# Side Chains at the Interface: A Minibinder for a Type 12 Methyltransferase

A phenylalanine sits among isoleucines and leucines on our target, a type 12 methyltransferase, in a nonpolar patch bordered by charged residues.

The target: MIPDLVLPTCSAVTQERTYWRDRWKAQRLALLESRKSEDNSFWNDKKGIKKHFIGDLNEWREQAETRINGMGIKNGSRVLEIGAGTGVLSVPLAARGCEVIAVEPSPLMGEALTEYQRGQKTREITLIPKRWEDVTREDLGEPYDAVIASYSLMVADIGEAVLKMQHACRGTTHIFWFLTQPLWAQVNAGVWKEIHGTAFYGEPTADCLWQVLYEMGIYAHLSVEGGCNPAYYPSIEEAVTEFHDRMNCTTAEQDAILRTYFARTLAKSEKGYFLNGRALGAHIWWAAVDQ

The starting minibinder, 78 residues long: QSEEDKIFLAALRFYILAQDKGMTKEDMRNLLANEASDEEDEDEDEDEKEIRELRKKMRKYMKKHGKSADDFFEELFM

A model of the two together, with the target as the first chain:
Amino acid sequence: MIPDLVLPTCSAVTQERTYWRDRWKAQRLALLESRKSEDNSFWNDKKGIKKHFIGDLNEWREQAETRINGMGIKNGSRVLEIGAGTGVLSVPLAARGCEVIAVEPSPLMGEALTEYQRGQKTREITLIPKRWEDVTREDLGEPYDAVIASYSLMVADIGEAVLKMQHACRGTTHIFWFLTQPLWAQVNAGVWKEIHGTAFYGEPTADCLWQVLYEMGIYAHLSVEGGCNPAYYPSIEEAVTEFHDRMNCTTAEQDAILRTYFARTLAKSEKGYFLNGRALGAHIWWAAVDQ
Amino acid sequence: QSEEDKIFLAALRFYILAQDKGMTKEDMRNLLANEASDEEDEDEDEDEKEIRELRKKMRKYMKKHGKSADDFFEELFM
């Protein structure tokens, strides 16, 4: 008889294992506490809408096409998008003839999506104006060929969110998320303590998410996505203005700290000043039939 | 739906339609700044008619809140 072996604690030995799920929650709550806001004022709906439509819309469309192609979603598929926002993915999917159900709790984002769709030749998109946490099985109807969450799982209970996604999916599930800290969080980490006197905590990252999936018995693919295009500022003052809002600054002294930080850290180019850092994403996905 | 949210969406729709018609940001700024009558043009297509109605709504908002066309344009489109 072979002696009993000591098994790794990371194995799927216990169905009650929640180590990474609890770590995701703790990181998420610490982020919200460091920002002292349940409302993400730095990425308010209007700023996101302007960035999509007033910025380079063709660039957004090209990025969307690349992402859709990388997911391998067939034209005409039944697709659920969680956190559809302004319709960056939902509208191009509908233009390919997909039956798109878009979950988006923000009334303003949903109305922007509708305006975007109105100018396009698309199959009608069904909008569910709820947070993912509040979406029911009745809301969702029949299972989906693809379930997509693109930078939208801003939830404390990631395990419950994933379980619901998995129950909705008969094909493939796709999550896009931060693999490294986003550039705005890197700025915050560099200057937050000087401005506010407290620690800043970043996003839980895709490595943690993959481990949450693993401990749930989901063995997902992970592909590294290249860095994003940097934001360019015509001047250091415009970067200060943006981060004044992002960091809940209220005084000229706090702005001076930001200005000094950016004078040291922003790179300069012919296109202006930019955040010179490495920010990577991940595409995590799995097929229902492989699980 | 706040009044600010409604006017933001009207401005967004205006921007999309005007851009599809080949208008530059400067063309749009000038159109919003123009104090001429909001007269209907019989040769307008449906998009041009909607642009005129959206302009009318935005100018009404600017007057109510004491905003210049330049300030309004800067807030919403820059």
């Amino acid at each position: 008889m072979i002696p009993d072996l000591v098994l790794p604690t990371c194995s799927a030995v216990t169905q009650e294992r929640t180590y990474w799920r609890d770590r995701w929650k703790a990181q998420r709550l610490a982020l919200l506490e460091s920002r002292k806001s349940e409302d993400n004022s730095f990425w308010n709906d209007k700023k996101g809408i302007k960035k999509h439509f007033i910025g380079d819309l063709n660039e957004w469309r090209e990025q969307a096409e690349t992402r859709i192609n990388g997911m391998g979603i067939k034209n005409g598929s039944r697709v659920l998008e969680i956190g559809a926002g302004t319709g960056v993915l939902s509208v191009p999917l509908a233009a390919r003839g997909c039956e798109v159900i878009a979950v988006e709790p923000s009334p303003l984002m949903g109305e922007a999506l509708t305006e975007y769709q109105r100018g396009q030749k698309t199959r009608e998109i069904t909008l569910i104006p709820k947070r993912w946490e509040d979406v029911t099985r009745e809301d969702l109807g029949e299972p989906y060929d693809a379930v997509i969450a693109s930078y939208s799982l801003m939830v404390a209970d990631i395990g419950e969110a994933v379980l619901k996604m998995q129950h909705a999916c008969r094909g493939t599930t796709h999550i896009f998320w931060f693999l490294t800290q986003p550039l705005w969080a890197q700025v915050n980490a560099g200057v937050w303590k000087e401005i506010h006197g407290t620690a800043f905590y970043g996003e839980p990252t895709a490595d943690c998410l993959w481990q949450v999936l693993y401990e749930m018995g989901i063995y997902a693919h992970l592909s590294v996505e290249g860095g994003c295009n940097p934001a360019y500022y015509p001047s250091i003052e415009e970067a200060v203005t943006e981060f004044h809002d992002r960091m809940n600054c209220t005084t000229a002294e706090q702005d001076a700290i930001l200005r000094t930080y950016f004078a040291r850290t922003l790179a300069k180019s012919e296109k202006g000043y930019f955040l010179n850092g490495r920010a990577l994403g991940a595409h995590i996905w799995w097929a229902a039939v492989d699980q | 739906q706040s009044e600010e949210d409604k006017i933001f969406l009207a401005a967004l729709r205006f921007y999309i339609l005007a851009q599809d018609k080949g208008m530059t940001k400067e063309d749009m700024r000038n159109l919003l700044a123009n104090e001429a009558s909001d007269e209907e043009d019989e040769d307008e297509d449906e998009d041009e008619k909607e642009i005129r109605e959206l302009r009318k709504k935005m100018r009404k908002y600017m007057k109510k809140h004491g905003k210049s066309a330049d300030d309004f344009f800067e807030e919403l489109f820059m």

That phenylalanine is the target's Phe53, and the binder meets it through helix 1. Every structure and binding effect here comes from computation rather than measurement. Each variant is compared with its parent, the best design so far.

## Variant 1

Q: Which binds more strongly, the parent or a variant with lysine in place of Phe8 and leucine in place of Arg13?

A: The parent, by a large predicted margin. Its Phe8 rests against target Lys46, Ile49, Lys50 and Leu108, and its Arg13 pairs with target Glu115. The variant cannot be placed reliably, and neither mutation can be blamed alone.

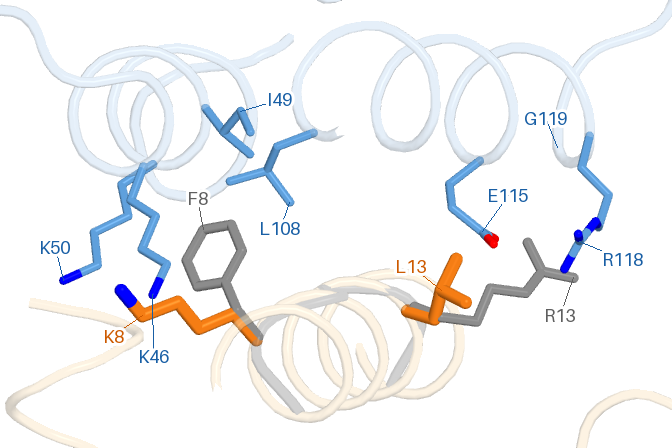
Lys8 and Leu13 overlaid on the parent's pose near target Ile49 and Glu115, with old side chains gray, new ones orange and target residues blue. The close-ups each come from a single predicted structure, whose polar contacts are dashed; a bond that most other predictions lack is treated as absent in the text.

## Variant 2

Q: Does valine in place of Tyr15 make the binder less effective?

A: No, it is predicted to be about as effective, and the parent stays. Valine only grazes target Phe53 and Ile54, which tyrosine covers. New contacts elsewhere, including a salt bridge from binder Asp20 to target Arg61, may compensate.

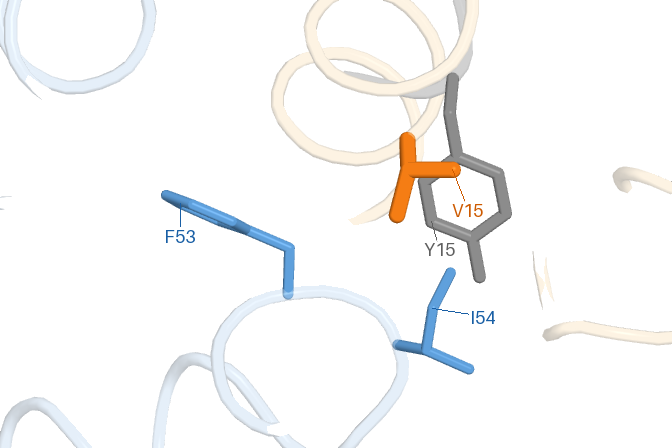
Valine in place of Tyr15, beside target Phe53 and Ile54.

## Variant 3

Q: Does binding get worse or better with isoleucine in place of Leu12?

A: Better, by prediction, and this becomes the parent. The side chain keeps target Ile49 and Phe53 while exchanging Ala112 for Ile54. Branching nearer the backbone may suit this nonpolar patch.

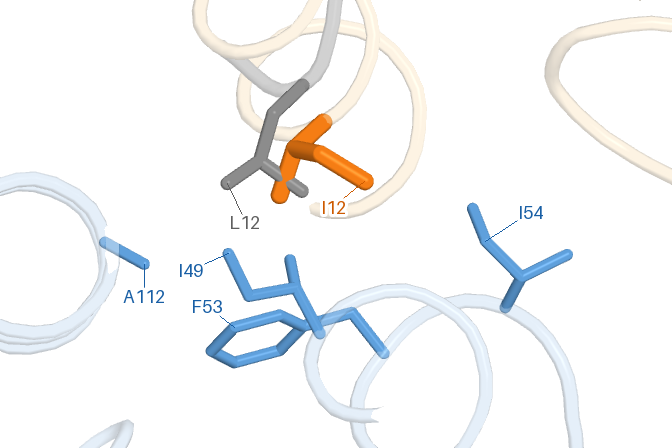
Isoleucine in place of Leu12, among target Ile49, Phe53, Ile54 and Ala112.

## Variant 4

Q: Do aspartate in place of Arg13 and phenylalanine in place of Gln19 raise, lower or preserve binding?

A: They raise predicted binding, and both carry forward. Gln19 hardly reaches the target, whereas Phe19 lies against its Leu57 and Asn58. Asp13 gives up a hydrogen bond to the target's Glu115 backbone and puts like charges together, so the mutations may pull in opposite directions.

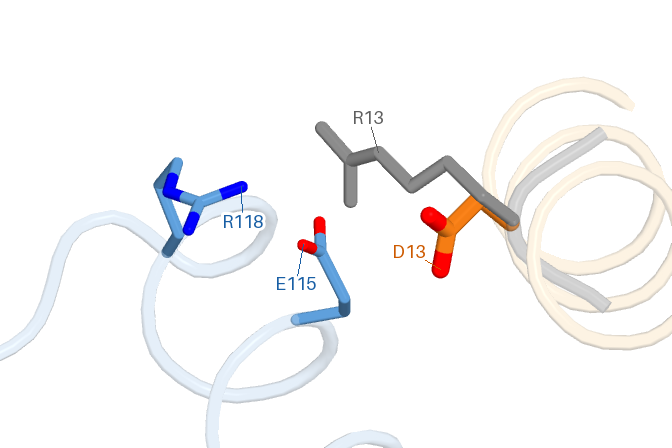
Aspartate in place of Arg13, near target Glu115 and Arg118.

## Variant 5

Q: How does leucine in place of Phe8 rank against the parent?

A: The parent is predicted to bind far more strongly. Leucine keeps target Lys46 and Lys50 but misses Ile49, and binder Ile12 loses target Ile54. A smaller, branched side chain probably fills this space less well than a flat ring.

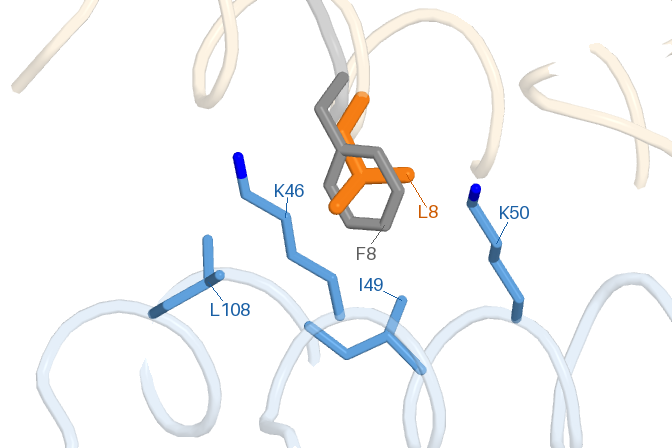
Leucine in place of Phe8, near target Lys46, Ile49 and Lys50.

## Variant 6

Q: Do tryptophan in place of Phe8 and asparagine in place of Leu76 make the binder less effective?

A: Yes, far less, in the prediction. No dependable bound arrangement emerges. Leu76, on helix 4, only brushes target Lys50 and Ile54 in the parent, so tryptophan's bulk is a plausible cause, though the pair leaves that unsettled.

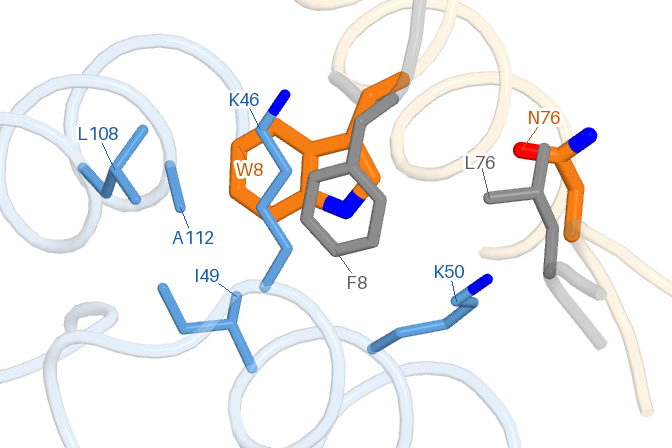
The Trp8 and Asn76 mutations, with target Lys46, Ile49 and Lys50.

## Variant 7

Q: Is binding worse or better with arginine in place of Asp13?

A: Better, as computed, giving a new parent. Arginine regains the hydrogen bond to the target's Glu115 backbone and presumably relieves repulsion from that glutamate, despite lying against the positive target Arg118. This design differs from variant 3 only by Phe19, which supports crediting that residue for the gain in variant 4.

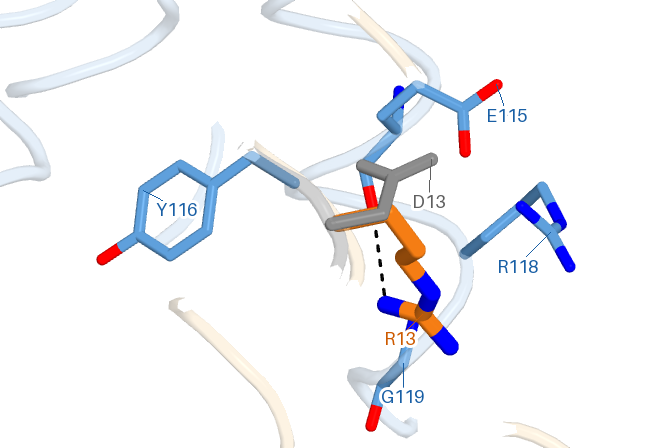
Arginine in place of Asp13, beside target Glu115 and Arg118.

## Variant 8

Q: Does asparagine in place of Phe19 raise, lower or preserve binding?

A: It roughly preserves predicted binding, and Phe19 stays. Ring packing against target Asp56, Leu57 and Asn58 gives way to a hydrogen bond with Asn58. This partly polar stretch seems to accept either.

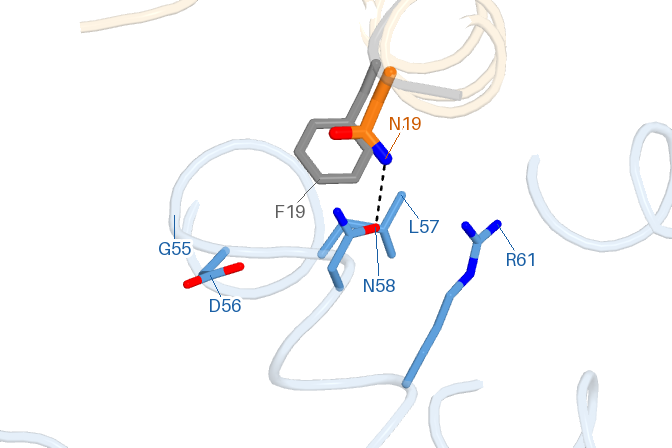
Asparagine in place of Phe19, near target Asp56, Leu57 and Asn58.

## Variant 9

Q: Which binds more strongly, the parent or a variant with phenylalanine in place of Arg13?

A: Neither; they look equivalent in the prediction, and Arg13 stays. The ring loses arginine's hydrogen bond but lies along target Glu115, Arg118 and Gly119, suggesting that positive charge is dispensable here.

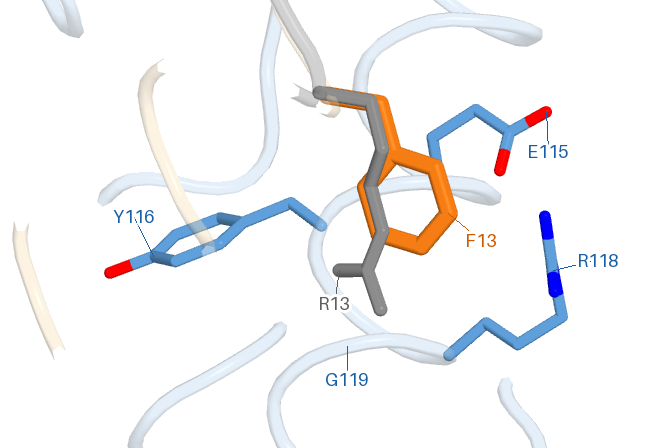
Phenylalanine in place of Arg13, beside target Glu115, Arg118 and Gly119.

## Variant 10

Q: Do leucine in place of Phe8 and proline in place of Glu75 render the binder less effective?

A: Yes, modelled binding is far weaker. Leu8 touches the same target residues as Phe8, but the binder shifts. On helix 4, Pro75 meets target Ile54 and loses Glu75's backbone hydrogen bond to target Lys50. Leu8 alone already fares badly, so proline's share is unclear.

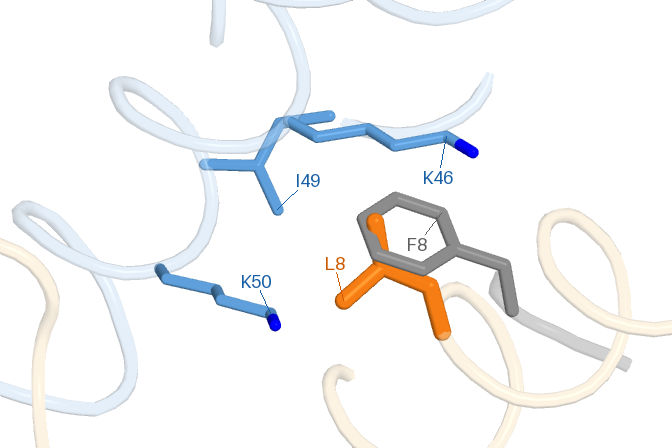
Leucine in place of Phe8, with target Lys46, Ile49 and Lys50.

## Variant 11

Q: Does binding get worse or better with isoleucine in place of Tyr15 and tyrosine in place of Asp20?

A: Much worse, by prediction. Ile15 keeps target Ile54 but loses Phe53 and the hydrogen bond to Gly55's backbone. Tyr20 forfeits the salt bridge to target Arg61 and finds no lasting partner. Since valine is tolerated at 15 in an earlier parent, the lost charge pair may matter, but it is not tested alone.

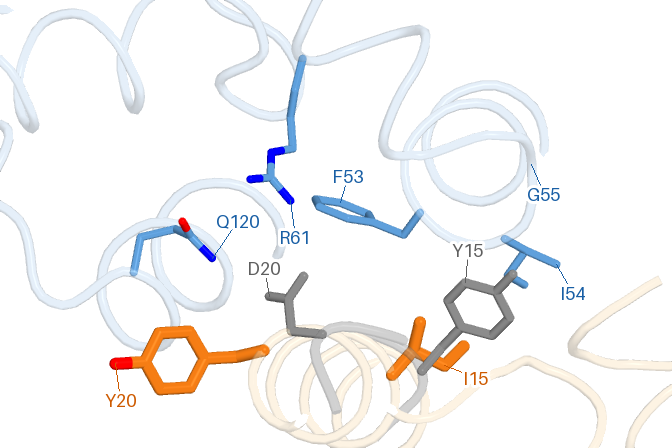
The Ile15 and Tyr20 mutations, with target Phe53, Ile54 and Arg61.

## Variant 12

Q: Does tyrosine in place of Phe8 raise, lower or preserve binding?

A: It lowers predicted binding sharply. Tyrosine keeps the ring's contacts and adds a hydrogen bond to the target's Lys46 backbone, while the losses elsewhere also occur harmlessly in variant 9. The contacts do not explain the drop; perhaps burying a hydroxyl is costly.

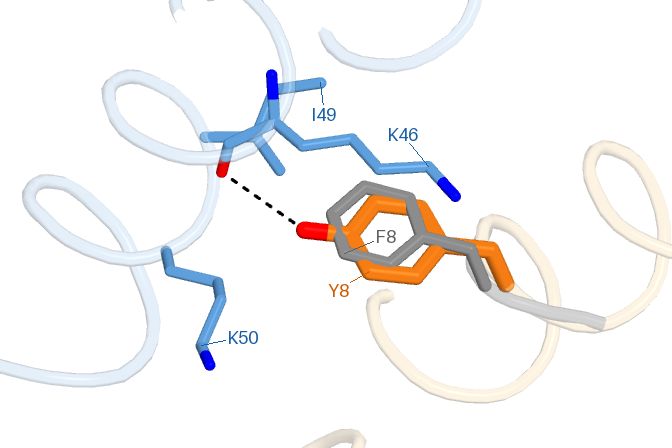
Tyrosine in place of Phe8, beside target Lys46, Ile49 and Lys50.

## Variant 13

Q: How does glutamine in place of Phe8 rank against the parent?

A: The parent is expected to bind far more strongly. The variant has no trustworthy placement. A flexible, polar amide is probably a poor substitute for a ring against target Ile49 and the hydrocarbon stems of Lys46 and Lys50.

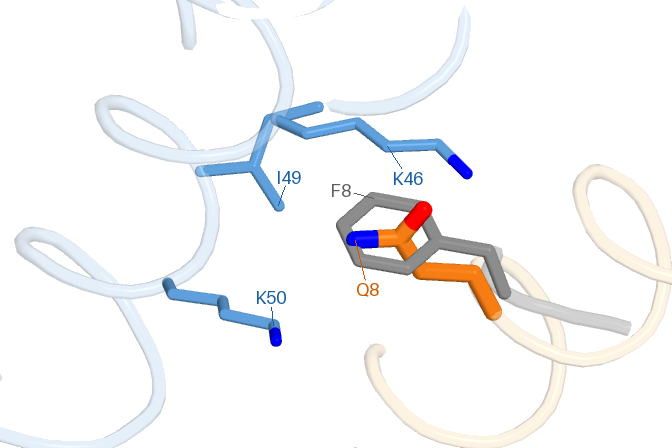
Glutamine in place of Phe8, with target Lys46, Ile49 and Lys50.

## Variant 14

Q: Does histidine in place of Phe19 make the binder less effective?

A: No, computed binding is about equal, and the parent stays. The smaller ring retains target Leu57 while releasing Asp56 and Asn58, another sign of tolerance here.

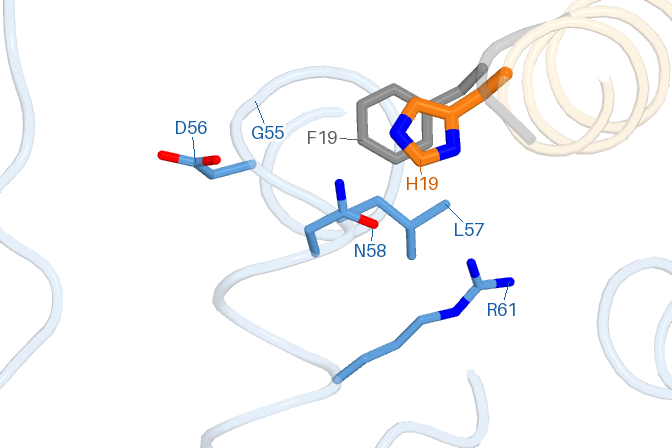
Histidine in place of Phe19, near target Asp56, Leu57 and Asn58.

## Variant 15

Q: Is binding worse or better with lysine in place of Gln1 and arginine in place of Leu9?

A: Far worse, as predicted. In the parent, Gln1 hydrogen-bonds to target Glu111, and Leu9 nestles against target Leu108, Glu111 and Ala112. Long, charged arginine may not fit that largely nonpolar spot, but the variant yields no reliable complex to inspect, and either mutation could contribute.

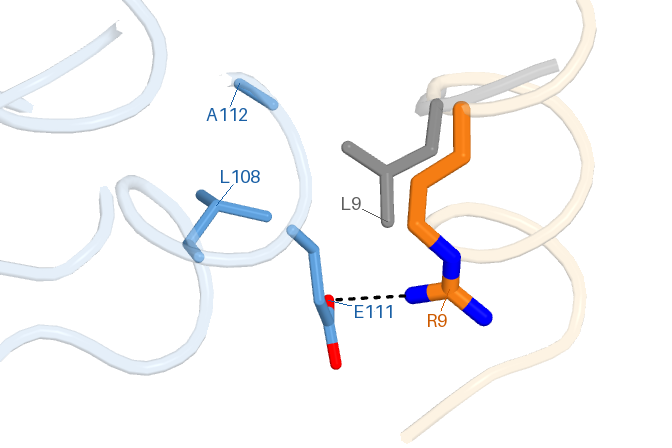
Arginine in place of Leu9, with target Leu108, Glu111 and Ala112.

## Variant 16

Q: Do phenylalanine in place of Gln1 and histidine in place of Phe19 raise, lower or preserve binding?

A: They roughly preserve modelled binding, and neither is kept. At the binder's tip, Phe1 trades a hydrogen bond for packing along target Pro107, Leu108 and Glu111. His19 again holds target Leu57 and is neutral alone, so position 1 also appears permissive.

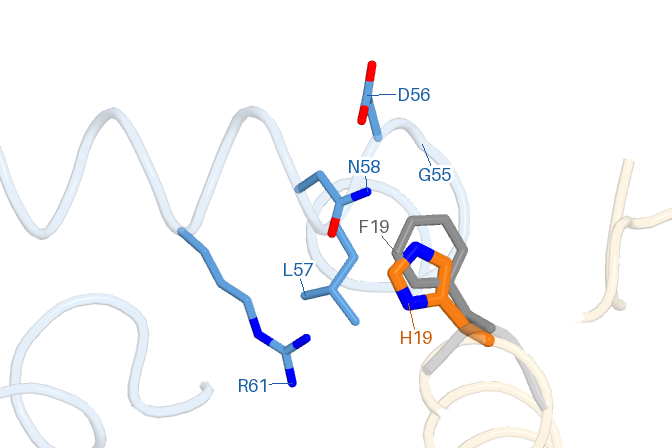
Histidine in place of Phe19, beside target Leu57 and Asn58.

## Variant 17

Q: Which binds more strongly, the parent or a variant with lysine in place of Asp5 and tyrosine in place of Arg13?

A: The parent, by a wide computed margin. Lys5 pairs with target Glu111, abandoning aspartate's salt bridge to target Lys46. Tyr13 packs much like the tolerated Phe13, which casts suspicion on the charge reversal without isolating it.

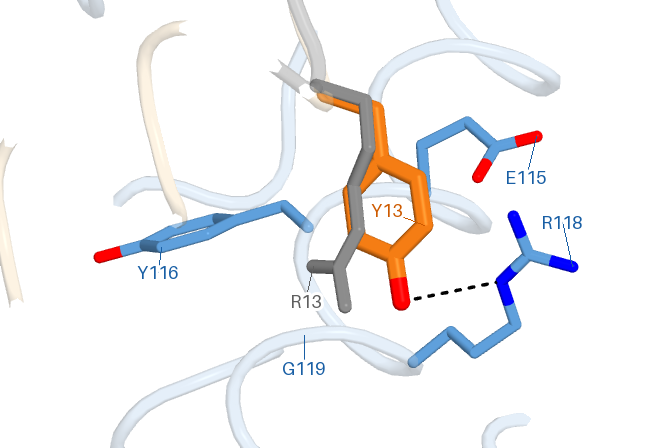
Tyrosine in place of Arg13, near target Glu115, Arg118 and Gly119.

## What this target wants

The best design is variant 7, predicted to bind far better than the start. It carries isoleucine in place of Leu12 and phenylalanine in place of Gln19.

Its sequence: QSEEDKIFLAAIRFYILAFDKGMTKEDMRNLLANEASDEEDEDEDEDEKEIRELRKKMRKYMKKHGKSADDFFEELFM

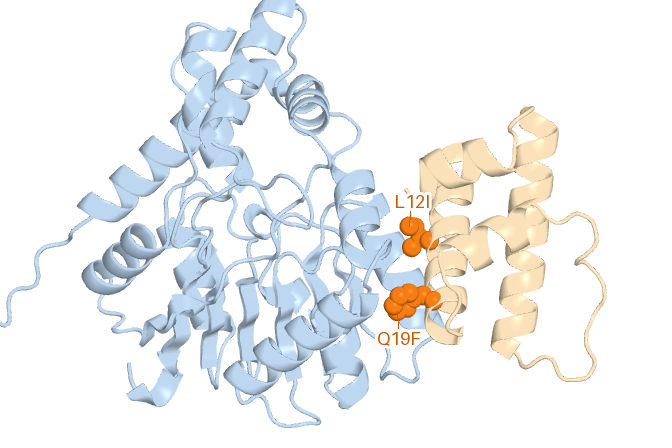
The final complex, with the target pale blue, the binder pale orange and side chains differing from the start as orange spheres.

The predictions favor a nonpolar face on binder helix 1: phenylalanine at 8 against target Ile49 and the neighboring lysines, and isoleucine at 12 against target Phe53 and Ile54. Binder Leu9, Tyr15 and Ile16 extend that face. Acidic residues at 5 and 20, paired with target Lys46 and Arg61, look worth keeping, although that evidence, like the case for Leu9, comes from double mutations.

They allow more freedom at binder position 19, where phenylalanine, histidine and asparagine rank alike, and at 13, where arginine or phenylalanine serves. They disfavor aspartate at 13 beside target Glu115 and, above all, replacing Phe8, where even tyrosine brings a large predicted loss.